The target is the hemerythrin HHE cation binding region from Dechloromonas: MNKNLLLGVPNIDHQHRELFRSFQHLLSINSGDESFSEALSRLTIQIHQHFKTEEHYMAGLHMPAAELAEHVLAHTQIIEDLTEIHFETMHGLGVPFEEIIKRVASYVNHHVVEFDLQLKPYIGHRA

The starting binder is a nanobody, numbered sequentially along its chain: EVQLVESGGGVVQPGGSLRLSCVASRIRLLRYPMAWYRQTPGNQRDWLATIKIYNRTNYADSVKGRFTVSRDNAKNTVYLQMNSLRPEDTALYYCRDEPFDYWGQGTLVTVSS

Computed backbone of the complex, before any changes:
């Protein structure tokens, strides 16, 4: 994981690394080793647990309510899209497994860049 | 594989407006990043606009304030609304699936008096 993406919050930074490791692992194996449905379910659970950790941490930060609400909405929207991706995979849209994993990884990376890094100014204000 | 089809191009006078459409097949666009580019003969494709997750948007300075990118997930479509068109906007317009190098075939826009 790029060091420029680190927040300086050990448990959150660890979870980001584990998510990206999971993406790389899934991209490196034969898609026939595990069903798309099982892989997407495991990733969704991992991503959801990570979002819950972030939301718990953010509840202790002194940040504007509108920014907190937008960040939580972003989490919800990602989970909704993963559910739709899972549904489409079950209906055989012909998109390769590797492409789906790369799209999910893109969601997480964009979320870290667009939202998680914006937490940095508030991290020093936890009392 | 993903297929993108642009439409809505045509001939318009300076100062006019056009709305371009990019319809995707074989994948739901959802909130994936999508972009518009244009190309004149003998030149590279120029980036114009990107719509990202959460409908956040970015624009090239040359079109900022005149062009608007949007999407309609129910129609699996991304739009480029082009206002205040100028002769220099004459080009072949493409949409692109940003995480991958999927491109449409393009739609031609001609701005001339």
């Amino acid at each position: 994981m790029n060091k420029n993406l680190l927040l300086g919050v050990p448990n959150i930074d660890h979870q980001h690394r584990e998510l990206f490791r999971s993406f790389q692992h899934l991209l490196s194996i034969n898609s026939g080793d595990e069903s798309f449905s099982e892989a997407l379910s495991r990733l969704t659970i991992q991503i959801h647990q990570h979002f819950k950790t972030e939301e718990h941490y953010m509840a202790g930060l002194h940040m504007p309510a509108a920014e907190l609400a937008e960040h939580v909405l972003a989490h919800t929207q990602i989970i909704e899209d993963l559910t739709e991706i899972h549904f489409e995979t079950m209906h055989g849209l012909g998109v390769p497994f590797e492409e789906i994993i790369k799209r999910v990884a893109s969601y997480v990376n964009h979320h870290v860049v667009e939202f998680d890094l914006q937490l940095k100014p508030y991290i020093g204000h936890r009392a | 594989e993903v297929q993108l089809v642009e439409s809505g191009g045509g001939v318009v006078q300076p100062g006019g407006s056009l709305r371009l459409s990019c319809v995707a097949s074989r994948i739901r666009l959802l909130r994936y990043p999508m972009a518009w580019y244009r190309q004149t003969p003998g030149n590279q494709r120029d980036w114009l606009a990107t719509i990202k997750i959460y409908n956040r948007t970015n624009y090239a300075d040359s079109v900022k304030g005149r062009f608007t990118v949007s999407r309609d997930n129910a129609k699996n479509t991304v739009y480029l609304q082009m206002n205040s068109l100028r002769p220099e906007d004459t080009a072949l317009y493409y949409c692109r699936d940003e995480p991958f190098d999927y491109w449409g075939q393009g739609t031609l826009v001609t701005v001339s008096s």

All structures and changes in binding described here are predicted, not measured.

Trial 1 changes the binder's L to Q at position 30 and P to R at position 33. L30 lies against target D81, E84 and I85, and P33 against target H110. Checked in silico, the pair looks like a large downgrade. No reliable binding pose emerges, so contacts cannot show which substitution is responsible. The starting sequence remains the working design.

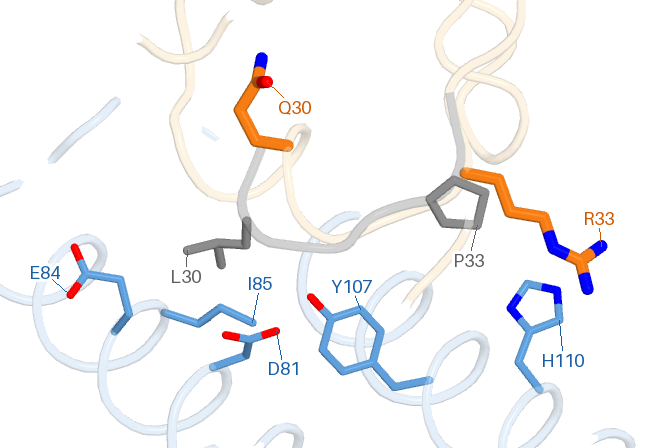
L to Q at position 30 and P to R at position 33, overlaid on the earlier pose, with old side chains gray, new ones orange and target D81, E84, I85 and H110 blue. Each close-up shows one of several predicted models, with close polar atoms joined by dashes; the description keeps to bonds found in a majority of the models.

Trial 2 changes R to K at position 28, Y to D at position 32 and Y to V at position 54. R28 pairs with target E84 and touches E88, Y32 rests on target I85, R103 and Y107, and Y54 meets target A74, Q77, I78 and F115. The predicted verdict is an improved binder, which becomes the working design. K28 keeps the arginine's contacts, and D32 forms a salt bridge with target R103. V54 touches target E70, L73, A74 and F115, trading a hydrogen bond to A74 for a backbone one with Q77. The new charge pair plausibly helps, though this trial cannot apportion credit.

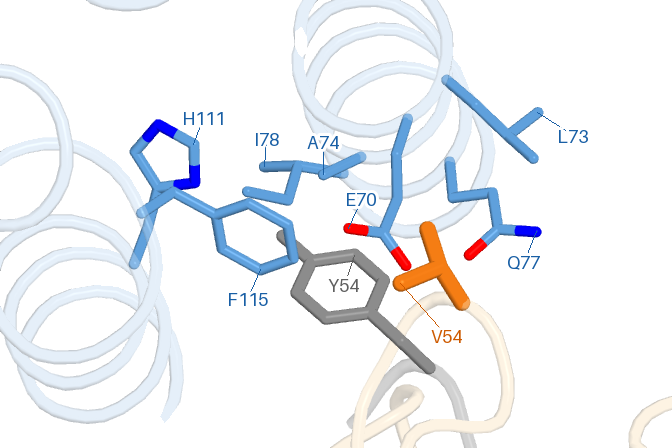
Y to V at position 54, with target E70, L73, A74, Q77, I78 and F115.

Trial 3 changes L to I at position 30, where leucine now touches target D81, R103 and Y107. With this substitution, affinity is expected to rise, and the working design adopts it. I30 sits against target D81, E84 and I85, as leucine originally did, and binder Y102 gains a hydrogen bond to target E99. Branching nearer the backbone may suit the altered CDR1 loop.

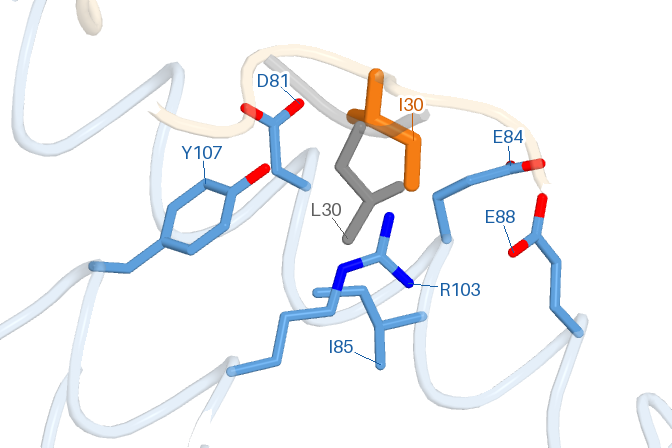
L to I at position 30 in the new pose, with target D81, E84, I85, R103 and Y107.

Trial 4 changes D to Y at position 32. The aspartate pairs with target R103 and hydrogen bonds to Y107. After this substitution, the binder shows a predicted loss in affinity relative to the working design. Tyrosine touches both residues but makes neither polar interaction, suggesting that negative charge is worth more here than aromatic surface.

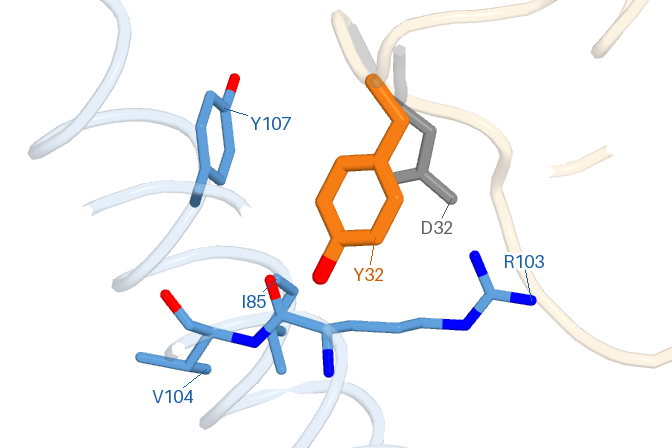
D to Y at position 32, with target I85, R103 and Y107.

Trial 5 changes F to G at position 100, in CDR3, where the ring lies against target V95, E99 and R103. Assuming the binder acquires glycine, the modelled complex is much less stable. G100 only grazes target R103. Lost nonpolar contact is the likely cost, perhaps along with a looser loop.

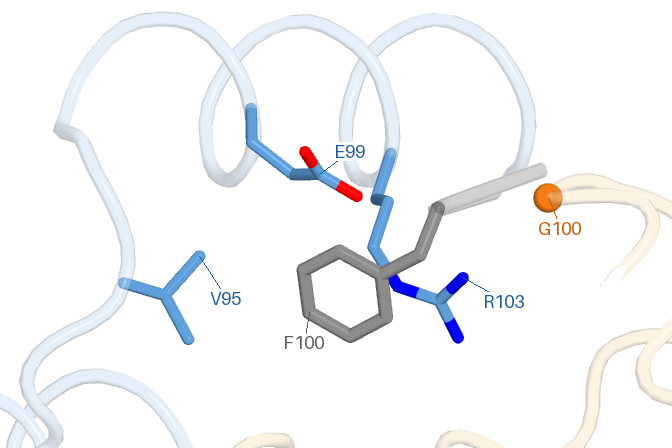
F to G at position 100, with target V95, E99 and R103.

Trial 6 changes V to G at position 54 and P to V at position 99. V54 covers target E70, L73, A74 and F115, while binder P99 touches target R103 and S106. In silico, this looks like a downgrade. G54 scarcely reaches target F115, V99 keeps only target R103, and binder R31 loses its salt bridge to target E80. Uncovering the largely nonpolar patch probably hurts, but so might losing proline's rigidity.

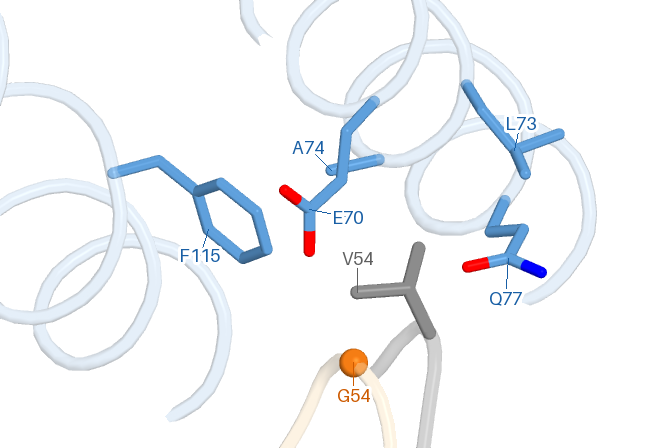
V to G at position 54, with target E70, L73, A74 and F115.

Trial 7 changes F to Y at position 100, adding a hydroxyl to the ring beside target V95, E99 and R103. The computed verdict is a severely impaired binder. It cannot be placed with confidence, so contacts offer no explanation, though the site may lack room or a partner for the hydroxyl.

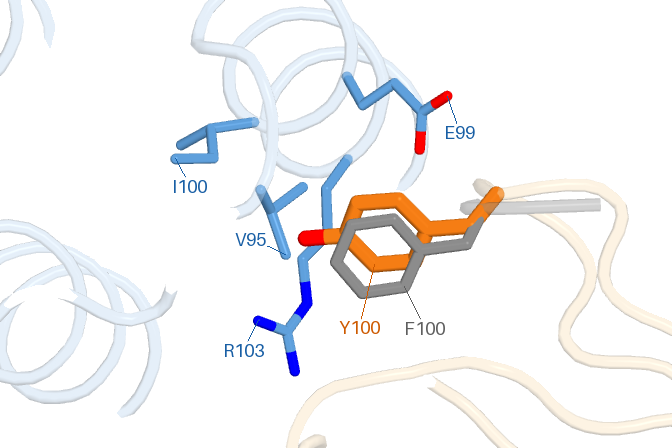
F to Y at position 100, overlaid on the earlier pose, with target V95, E99 and R103.

Trial 8 changes N to Y at position 58, a CDR2 residue without lasting target contact. Should the binder carry tyrosine here, its affinity is predicted to fall sharply. The pose is uncertain and contacts do not explain the loss. A bulky ring might disturb the neighbouring loop.

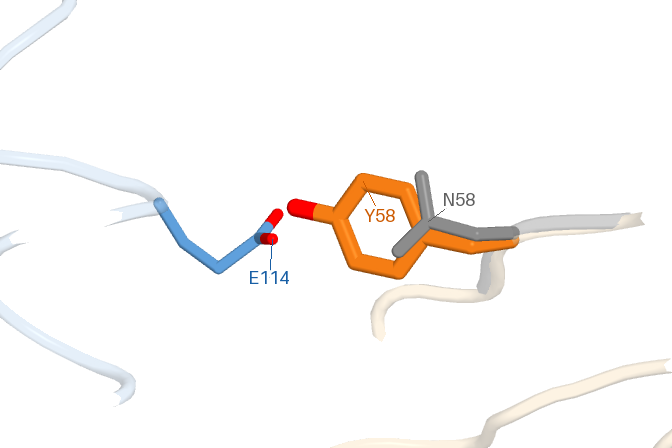
N to Y at position 58, overlaid on the earlier pose, with target E114.

Trial 9 changes K to L at position 28 and I to R at position 30. K28 pairs with target E84 and contacts E88 and R103, while I30 touches target D81, E84 and I85. After both substitutions, the binder shows a large predicted loss in affinity. L28 settles against target I85, L93 and V95, and R30 takes over the E84 salt bridge without the isoleucine's packing. The charged and nonpolar roles apparently do not swap well.

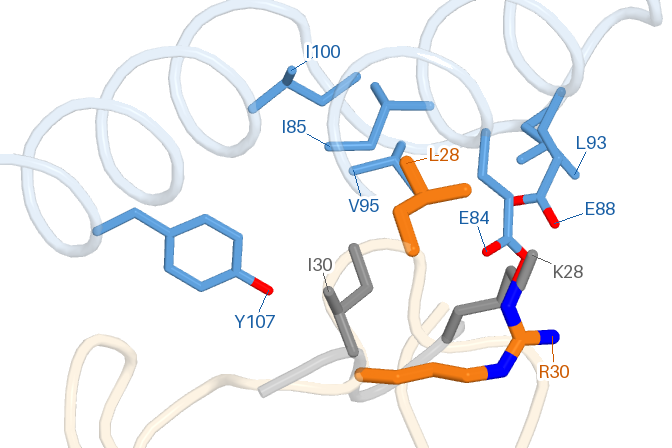
K to L at position 28 and I to R at position 30 in the new pose, with target E84, I85, L93 and V95.

Trial 10 changes I to T at position 30 and V to R at position 54. I30 meets target D81, E84 and I85, and V54 the patch around target L73 and A74. With both in place, the complex is expected to be far less stable. No dependable pose results. Both sites may prefer nonpolar side chains, but the effects cannot be separated.

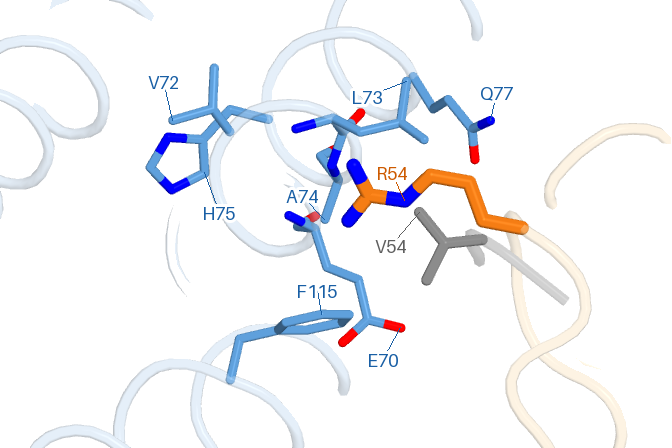
V to R at position 54, overlaid on the earlier pose, with target E70, L73, A74 and F115.

Trial 11 changes R to Y at position 31. The arginine lies along target Q77 and forms salt bridges with E80 and D81. Checked computationally, this looks like a major downgrade. The variant has no clear placement, plausibly because a neutral ring cannot replace a positive charge between acidic side chains.

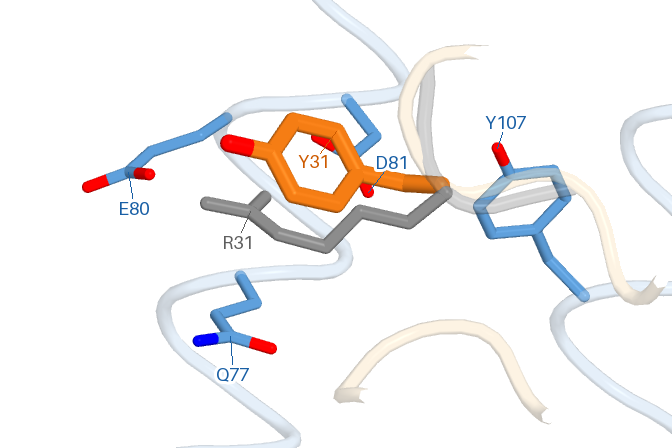
R to Y at position 31, overlaid on the earlier pose, with target Q77, E80 and D81.

Trial 12 changes K to I at position 28 and F to W at position 100. K28 pairs with target E84, and F100 rests on target V95, E99 and R103. The predicted verdict is a greatly impaired binder. Its pose is unresolved, and either the missing charge or the larger ring could be responsible.

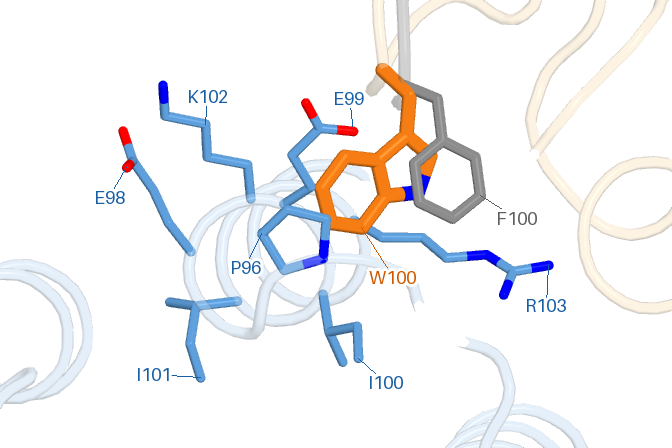
F to W at position 100, overlaid on the earlier pose, with target E99, K102 and R103.

Trial 13 changes L to W at position 29, D to Y at position 32 and K to R at position 52. L29 brushes target R103 and Y107, D32 bonds to both, and K52 pairs with target E114. Should the binder carry all three, its computed affinity falls steeply. No trustworthy pose emerges. Trial 4 makes Y32 a suspect without clearing the others.

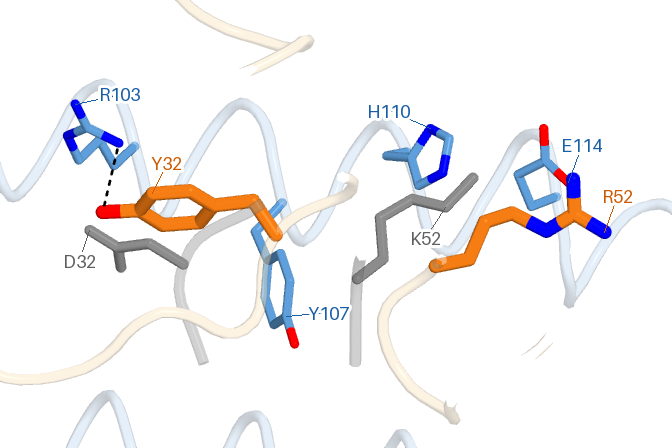
D to Y at position 32 and K to R at position 52, with target R103, Y107, H110 and E114.

Trial 14 changes K to R at position 28 and F to L at position 100. K28 contacts target E84, E88 and R103, and F100 touches target V95, E99 and R103. After these substitutions, the binder shows a predicted gain in affinity and becomes the working design. R28 keeps the E84 salt bridge, and L100 lies along target E99, K102 and R103. Binder L29, I30 and D32 also gain contact with R103. Leucine may fit the carbon stems of these charged residues better, though neither substitution is tested alone.

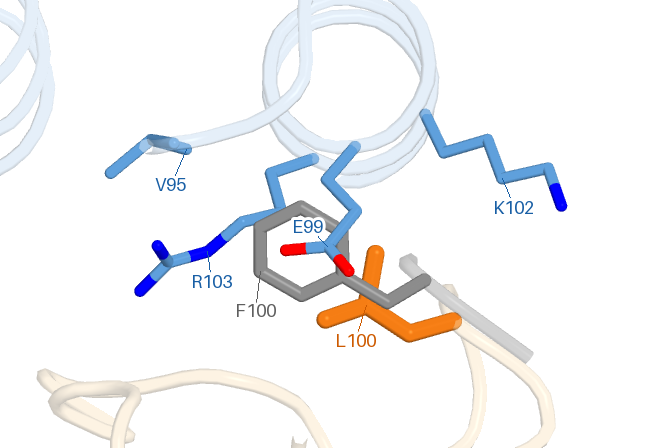
F to L at position 100, with target V95, E99, K102 and R103.

Trial 15 changes R to K at position 28 and L to S at position 100. R28 pairs with target E84, and L100 covers target E99, K102 and R103. Assuming the binder acquires both, the modelled complex is much less stable. Its geometry is uncertain, but lysine served in earlier working designs, so the small, polar serine is the likelier cause.

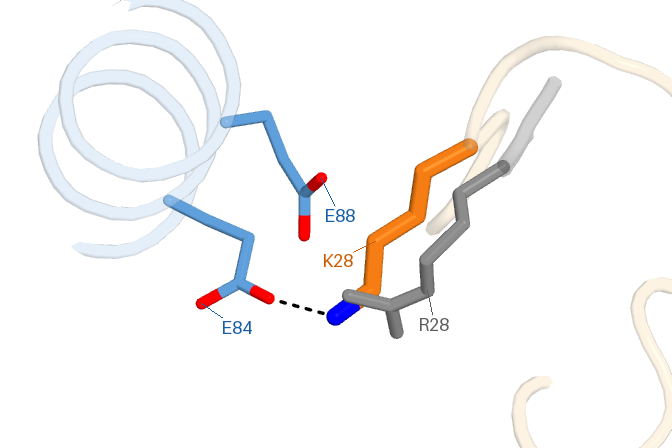
R to K at position 28, with target E84 and E88.

Trial 16 changes D to Y at position 32, where aspartate now both leans on and pairs with target R103. In silico, this looks like a large downgrade. No convincing pose remains, and as in trial 4, the lost salt bridge is the probable reason.

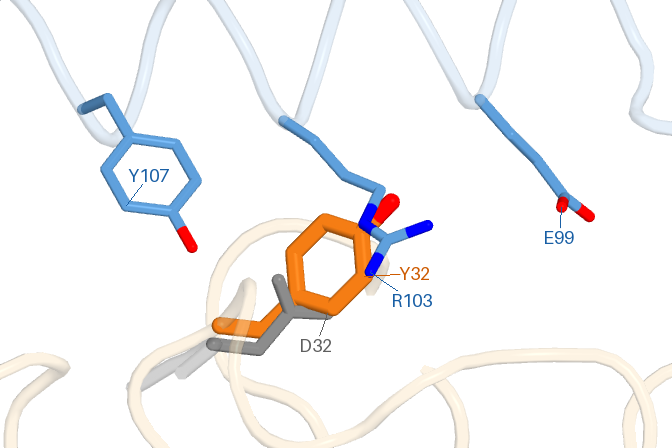
D to Y at position 32, overlaid on the earlier pose, with target E99, R103 and Y107.

The best design comes from trial 14: EVQLVESGGGVVQPGGSLRLSCVASRIRLIRDPMAWYRQTPGNQRDWLATIKIVNRTNYADSVKGRFTVSRDNAKNTVYLQMNSLRPEDTALYYCRDEPLDYWGQGTLVTVSS

It carries L to I at position 30, Y to D at position 32, Y to V at position 54 and F to L at position 100. It is predicted to bind far better than the start, with moderate confidence in the interface.

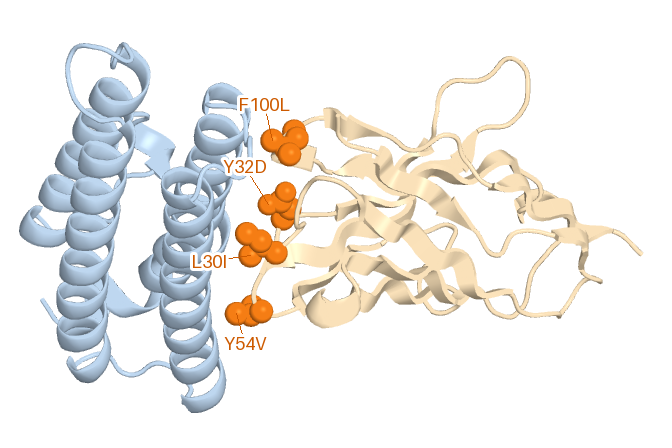
The final complex, with the target pale blue, the binder pale orange and side chains that differ from the start as orange spheres.

Against this helical surface, the predictions favor matched charges in CDR1: arginine or lysine at position 28 for target E84, arginine at 31 for target E80 and D81, and aspartate at 32 for target R103. They also favor medium-sized aliphatic side chains, namely isoleucine at 30, valine at 54 and leucine at 100, although the last two arrive only alongside other substitutions. Binder K52 and R56 pair with target E114, R56 also with E70, and I53 touches target I78, Y107 and F115, but none is tested alone. The predictions disfavor tyrosine at 31, 32, 58 or 100 and glycine at 100. On weaker evidence from combined substitutions, they also disfavor an uncharged residue at 28, a polar one at 30, glycine or arginine at 54, and serine or tryptophan at 100.